Replacements in an antibody against a Kangiella CASTOR ACT domain protein

The antibody in this tutorial covers a mixed surface of loops, strands and helices on a CASTOR ACT domain-containing protein from Kangiella. Its heavy chain (HC) lies mainly over loops bearing aspartates and the end of a helix. Its light chain (LC) lies mainly over strands with both charged and aromatic side chains.

Target sequence: MDKKPHLKLLDAQFDVHRLLSMTDLEDLQGSWFLSSTDEELSLVCEAINRDLLKDTVQKSELGWRAIKVAGPLDFNLTGIIAGISQVLAEAEIPIFVVSTFDTDYVLVKERKLAEALVVLKKAGYVFV

Starting antibody Fv: VH: QVQLVQSGAEVKKPGASVKVSCKASGYTFIYNSINWVRQAPGQGLEWMGWINIPQGKTDYAQKVQGRVTMTADTSTSTAYMDLRSLRSDDTAVYYCARFSYETTSPDGYVWGQGTTVTVSS VL: DIVMTQTPLSLSVTPGQPASISCKSSQSLLNRFGSNDLYWYLQKPGQPPQLLIYEGSYRLSGVPDRFSGSGSGTDFTLKISRVEAEDVGIYYCMQDLNDRLTFGQGTKVEIK

Predicted complex (target, then binder):
Amino acid sequence: MDKKPHLKLLDAQFDVHRLLSMTDLEDLQGSWFLSSTDEELSLVCEAINRDLLKDTVQKSELGWRAIKVAGPLDFNLTGIIAGISQVLAEAEIPIFVVSTFDTDYVLVKERKLAEALVVLKKAGYVFV
Amino acid sequence: QVQLVQSGAEVKKPGASVKVSCKASGYTFIYNSINWVRQAPGQGLEWMGWINIPQGKTDYAQKVQGRVTMTADTSTSTAYMDLRSLRSDDTAVYYCARFSYETTSPDGYVWGQGTTVTVSS
Amino acid sequence: DIVMTQTPLSLSVTPGQPASISCKSSQSLLNRFGSNDLYWYLQKPGQPPQLLIYEGSYRLSGVPDRFSGSGSGTDFTLKISRVEAEDVGIYYCMQDLNDRLTFGQGTKVEIK
């Protein structure tokens, strides 16, 4: 009974921004995720984009690292994010989660990364 | 270089209105927001409100709600703060400020030079 | 609105000696990301405010390392390890948790 996916730490540093407008998004480099609602424009993107975004950001949370849920993924497997989140919450590590069509990403602040890796590995997660 | 340059000092009588301008340069004005903060003589800083220029949304401090209007003219890169029904306790230096949270550089946290408004009989 | 309370309101400091300023908020300034939305400004005589410390403890680029911020939640402290003449002015804490900024009353720092 295997209940834990493999995890992958992405090399890039990420930032979380609340944007004032959609301008300049076509010029973003690297990986990024956009959420648009009636109440906000939220962008998660690689830190290399800071100079590009300096004029469009309302508020930012800088300096995150992304832990990607790597395969194998089983559509019948529930609670993937809940399991990861519970381990990090017990260690009092704040997270930001982005879910995509194929997988999930759990972001932790860079200054909390070493601790996050320790607690996740102790909980039985394998990093690939 | 990011700069906010405000209009000159004003002397007004109680009951009048004042409109302070704040001209921005060195960044893309229409994609930003502007905060307004005032400081009465010998007193601390008091937030008055802000304008989200792309969305045209404003939010005002309770103390000035109903007497203040914040606007922007994107063609001239200028923000305005219009305070009506002036009272003697509106005498203050009025600042505009732009905060850019994606940077740790001073260029991201810029204040105008201040505009002195004096309300006296 | 979030109330910010600074103590003391005035400090008279011998040059080269430390100074410490407390700021307390009426509610936690720790946001959902785990950052404190607390900022320290210095207003030198005749000048607009200038940012020193962001997120409670991080120095803005170019700010001397004798300035340090600490604390979390509702209780914050700004320390100046060795006060210099150029540090004279009024220090304000500011919160930006809810986009409605509020400031402490200010702490005037003077050299004696």

Residues are numbered sequentially along each chain, not by an antibody numbering scheme. All structures and outcomes here are computed predictions, and none has been confirmed by experiment. Each round makes one replacement in the parent sequence, meaning the best design up to that point.

Round 1. HC Y31, in CDR-H1, hydrogen-bonds to target T23 and rests against target T23 and T56. If the HC Y31K variant were made, would it lose grip on the target? Result: No, its predicted grip tightens, and it becomes the parent sequence. The lysine still meets target T56 and forms a salt bridge with target D24. Nearby, HC Y27 and N32 gain contact with target D55, while some hydrogen bonds to target K54 and D55 drop out. Pairing a positive charge with an acidic loop probably accounts for the gain.

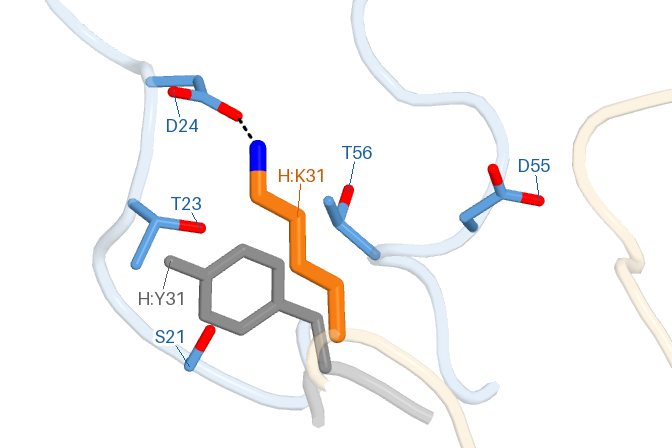
HC Y31K beside target T23, D24 and T56, with the old side chain in gray, the new one in orange and target residues in blue. Throughout, dashed lines are the polar contacts of just the one model drawn; only those that persist from model to model count as bonds in the text.

Round 2. HC E102, in CDR-H3, lies against target L53, K54 and V57 and makes hydrogen bonds with target S60 and the backbone of target D55. Does HC E102V bind more tightly or more loosely than the parent sequence? Result: More tightly, by prediction, and the replacement is kept. Valine gives up those hydrogen bonds but stays against target K54 and V57, while HC T28 and R98 regain hydrogen bonds to the target. A compact nonpolar group likely suits this spot better than a carboxylate, which is costly to shield from water.

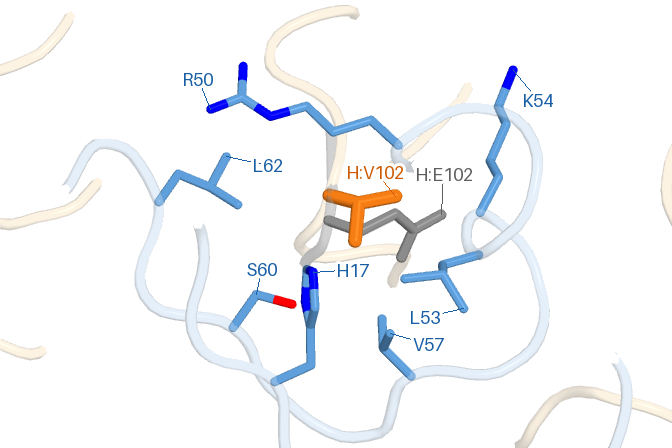
HC E102V with target L53, K54, V57 and S60.

Round 3. HC N32, in CDR-H1, sits against target D55 and bonds to its backbone through both side chain and main chain. Will the target be bound less tightly after HC N32S? Result: No, it is predicted to be bound more tightly, so serine joins the parent sequence. It keeps a hydrogen bond to the backbone of target D55, and HC N52 gains one to the backbone of target L20. The smaller residue may supply the useful bond with less crowding.

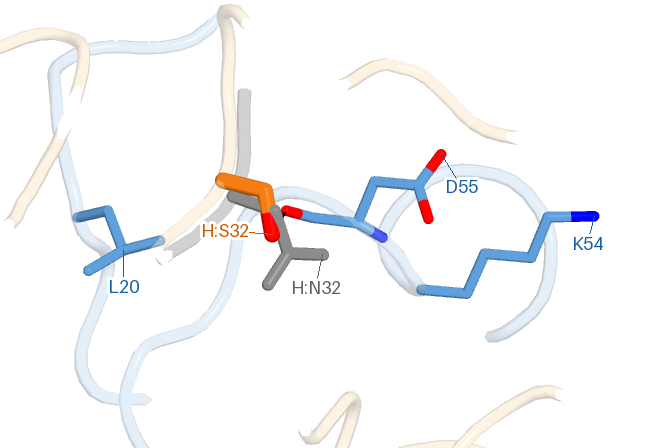
HC N32S with target L20, K54 and D55.

Round 4. HC T103, in CDR-H3, has no lasting contact with the target. Is binding lost with HC T103D? Result: No, computed binding improves, and the replacement is carried forward. The aspartate only grazes target K54, so direct contacts do not explain the gain. Longer-range attraction to that lysine is one possibility.

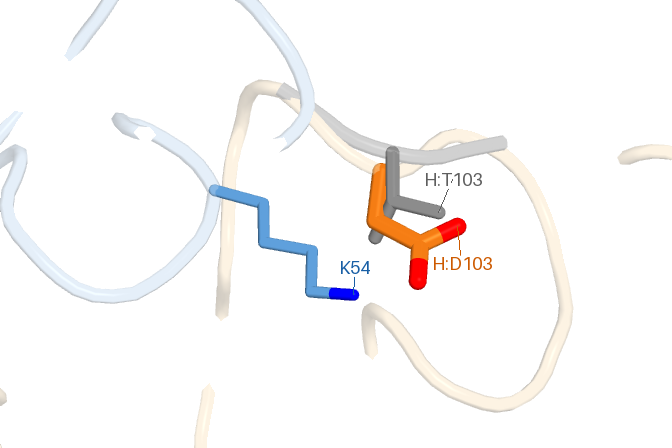
HC T103D with target K54.

Round 5. LC N31, in CDR-L1, hydrogen-bonds to E61 on a target strand. Would an LC N31Y variant lose grip on the target? Result: Yes, its modelled grip loosens, and the parent sequence stands. Tyrosine makes only faint contact with target E61, and the hydrogen bond is gone. The short amide apparently places a donor where the carboxylate can use it, which the much longer tyrosine does not.

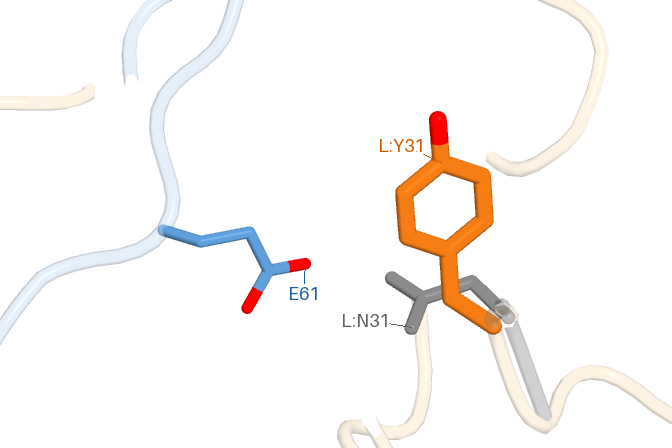
LC N31Y with target E61.

Round 6. HC Y101, in CDR-H3, lies along target strand residues Q58 and K59. Does HC Y101W hold the target more tightly or more loosely than the parent sequence does? Result: Neither; it is predicted to bind about as well, and tyrosine stays. Tryptophan covers the same residues, reaches target V57 and bonds to the backbone of target Q58. Meanwhile, target R111 trades a hydrogen bond with LC Y58 for one with the LC G34 backbone. Either aromatic ring seems to cover this strand adequately.

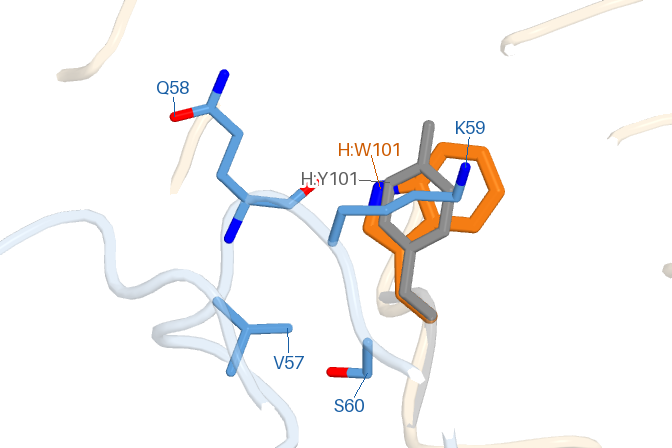
HC Y101W with target V57, Q58, K59 and S60.

Round 7. HC S100, in CDR-H3, hydrogen-bonds to the backbone of target K54 at the end of a helix. Will the target be held less tightly after HC S100R? Result: Yes, less tightly in the prediction, so serine is retained. Arginine keeps the bond, leans on target K54 and adds a salt bridge to target D55, although HC Y101 loses contact with target Q58. The new contacts look favorable and do not explain the decline. The extra bulk may disturb the neighboring loop residues.

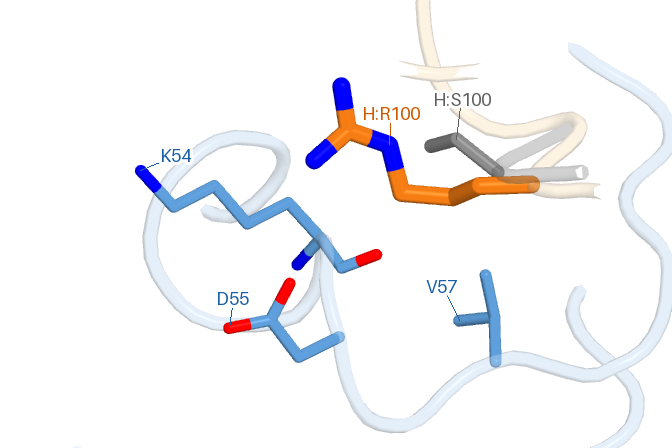
HC S100R with target K54, D55 and V57.

Round 8. LC G34, in CDR-L1, just brushes target P94 and R111. Does LC G34P cost any binding? Result: No, predicted binding is roughly preserved, and the parent sequence is unchanged. The proline settles against target P94. The antibody loop appears to tolerate a rigid residue here, but the added contact brings no clear benefit.

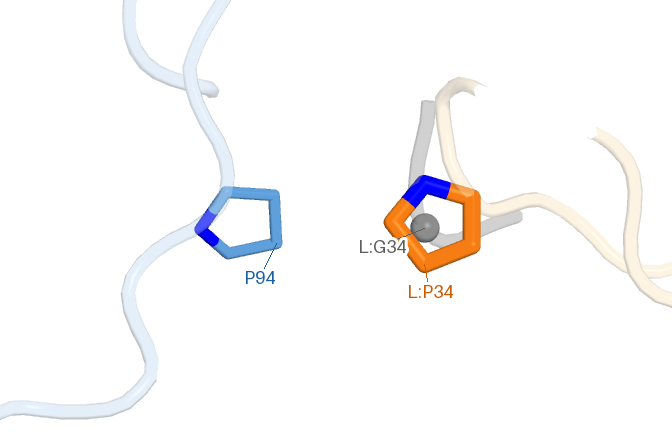
LC G34P with target P94.

Round 9. HC S32, in CDR-H1, holds a hydrogen bond to the backbone of target D55. If HC S32R were made, would the antibody lose grip? Result: Yes, its predicted grip loosens greatly, and serine stays. Arginine loses the bond and only skims target L20 and D55. Its neighbors suffer too: HC Y27, K31 and S33 lose close packing with target D55, D24 and L20, respectively. Together with round 3, this suggests a cramped site where a long side chain unseats the loop.

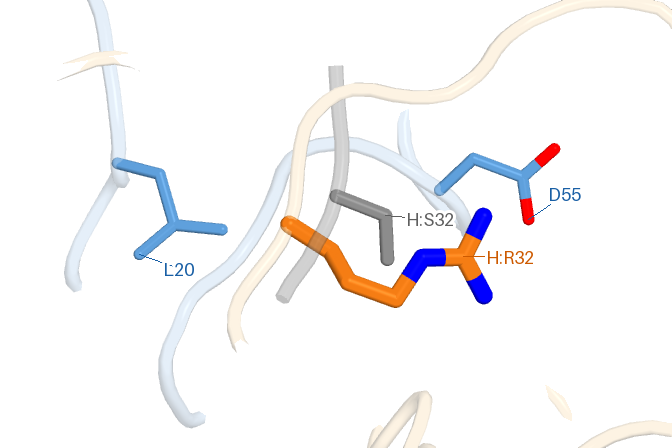
HC S32R with target L20 and D55.

Round 10. In the current parent sequence, HC V102 in CDR-H3 nestles against target R50, K54 and V57. Does HC V102E, which restores the starting residue, bind more tightly or more loosely? Result: Far more loosely, by prediction, so valine remains. Glutamate touches target K54 and V57 and bonds to the backbone of the former, but forms no salt bridge with the basic residues nearby. As in round 2, the likely problem is a poorly compensated charge in a spot suited to nonpolar contact.

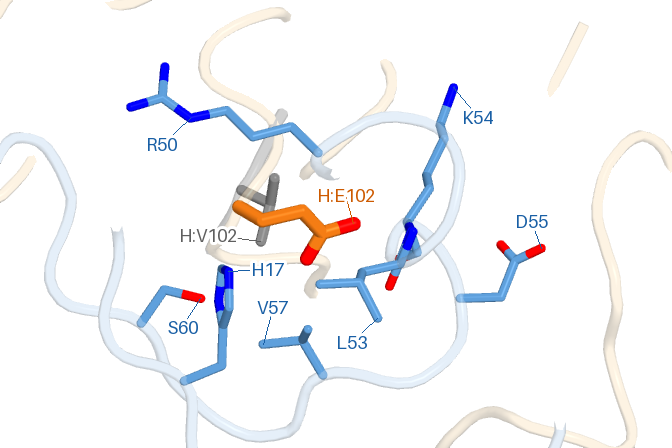
HC V102E with target R50, K54 and V57.

Round 11. LC R32, in CDR-L1, makes only glancing contact with target F96. Will the target be bound less tightly after LC R32G? Result: No, about equally tightly in the model, and the parent sequence is left as it is. Glycine has no persistent contact with the target. Since removing the whole side chain matters so little, the arginine probably contributes little to the interface.

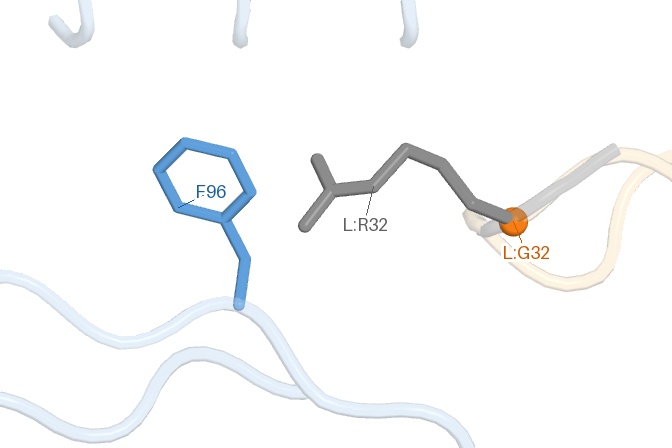
LC R32G with target F96.

Round 12. HC R98, at the base of CDR-H3, forms a salt bridge with target D55. Is binding lost with HC R98S? Result: Yes, computed binding declines, and arginine is kept. Serine makes no stable contact with the target, and new contacts from HC P54 and Q55 to target L20 do not make up the difference. This position seems to need reach and positive charge to engage the aspartate.

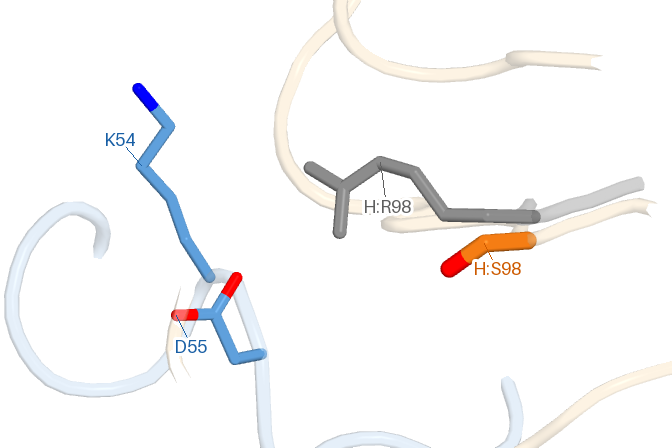
HC R98S with target K54 and D55.

Round 13. LC L97, in CDR-L3, scarcely reaches target K59. Would the LC L97S variant have a weaker grip? Result: No, its expected grip stays about the same, and the parent sequence keeps leucine. Serine is similarly marginal against target K59, while the LC G34 backbone gains a hydrogen bond to target R111. The side chain likely matters little because its acidic neighbors, such as LC D96, are the ones that engage the lysine.

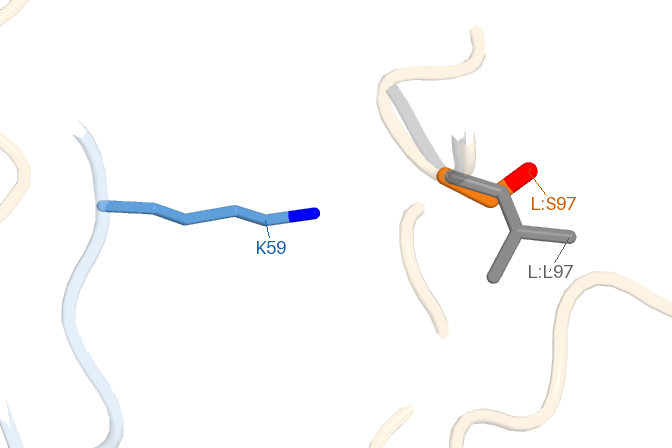
LC L97S with target K59.

Round 14. The ring of HC Y101, in CDR-H3, covers target Q58 and K59. Is binding tighter or looser with HC Y101T than with the parent sequence? Result: Looser, according to the prediction, so tyrosine remains. Threonine hydrogen-bonds to the side chain and backbone of target S60 but gives up the ring's packing. Given that tryptophan is tolerated, broad aromatic coverage seems to be worth more here than these polar bonds.

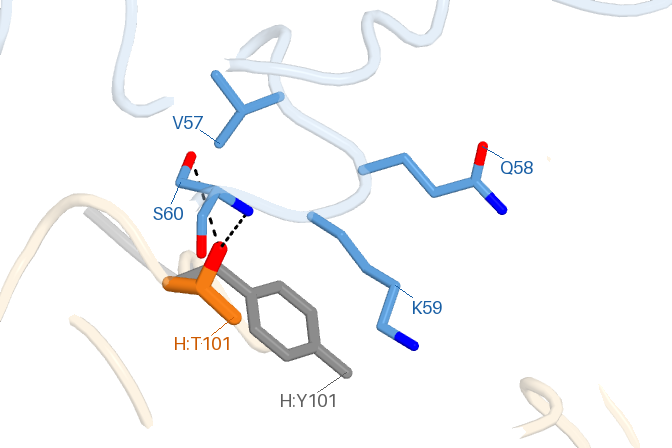
HC Y101T with target Q58, K59 and S60.

The best design overall is the parent sequence formed in round 4, carrying HC Y31K, N32S, E102V and T103D. It is predicted to bind far better than the starting antibody, and its interface is modelled with confidence.

Final sequence: VH: QVQLVQSGAEVKKPGASVKVSCKASGYTFIKSSINWVRQAPGQGLEWMGWINIPQGKTDYAQKVQGRVTMTADTSTSTAYMDLRSLRSDDTAVYYCARFSYVDTSPDGYVWGQGTTVTVSS VL: DIVMTQTPLSLSVTPGQPASISCKSSQSLLNRFGSNDLYWYLQKPGQPPQLLIYEGSYRLSGVPDRFSGSGSGTDFTLKISRVEAEDVGIYYCMQDLNDRLTFGQGTKVEIK

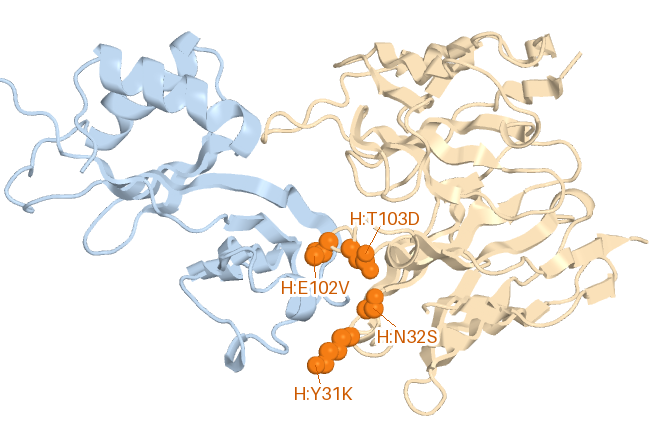
The whole final complex, with the target in pale blue, the antibody in pale orange and the side chains that differ from the start as orange spheres.

What does this target want from a binder? Around its acidic loops, the predictions favor well-placed positive charges: lysine at HC 31 for target D24 and arginine at HC 98 for target D55. They favor small hydrogen-bonding serines at HC 32 and HC 100, against the backbone of target D55 and K54. Further along CDR-H3, they favor an aromatic ring at HC 101, a compact nonpolar residue at HC 102 and, for less certain reasons, aspartate at HC 103.

On the strands, the predictions favor a short hydrogen-bond donor at LC 31 for target E61. The model also places LC F33 against target V16, W64 and F96, and LC D37, D96 and D99 against the basic target residues K59 and R18, though no round tests these positions. LC 32, 34 and 97 tolerate the replacements tried without clear gain.

The predictions argue against arginine at HC 32 or HC 100, glutamate at HC 102, tyrosine at LC 31, and trading HC R98 or Y101 for a small polar residue. An added salt bridge or hydrogen bond appears to help only when the side chain also fits its site.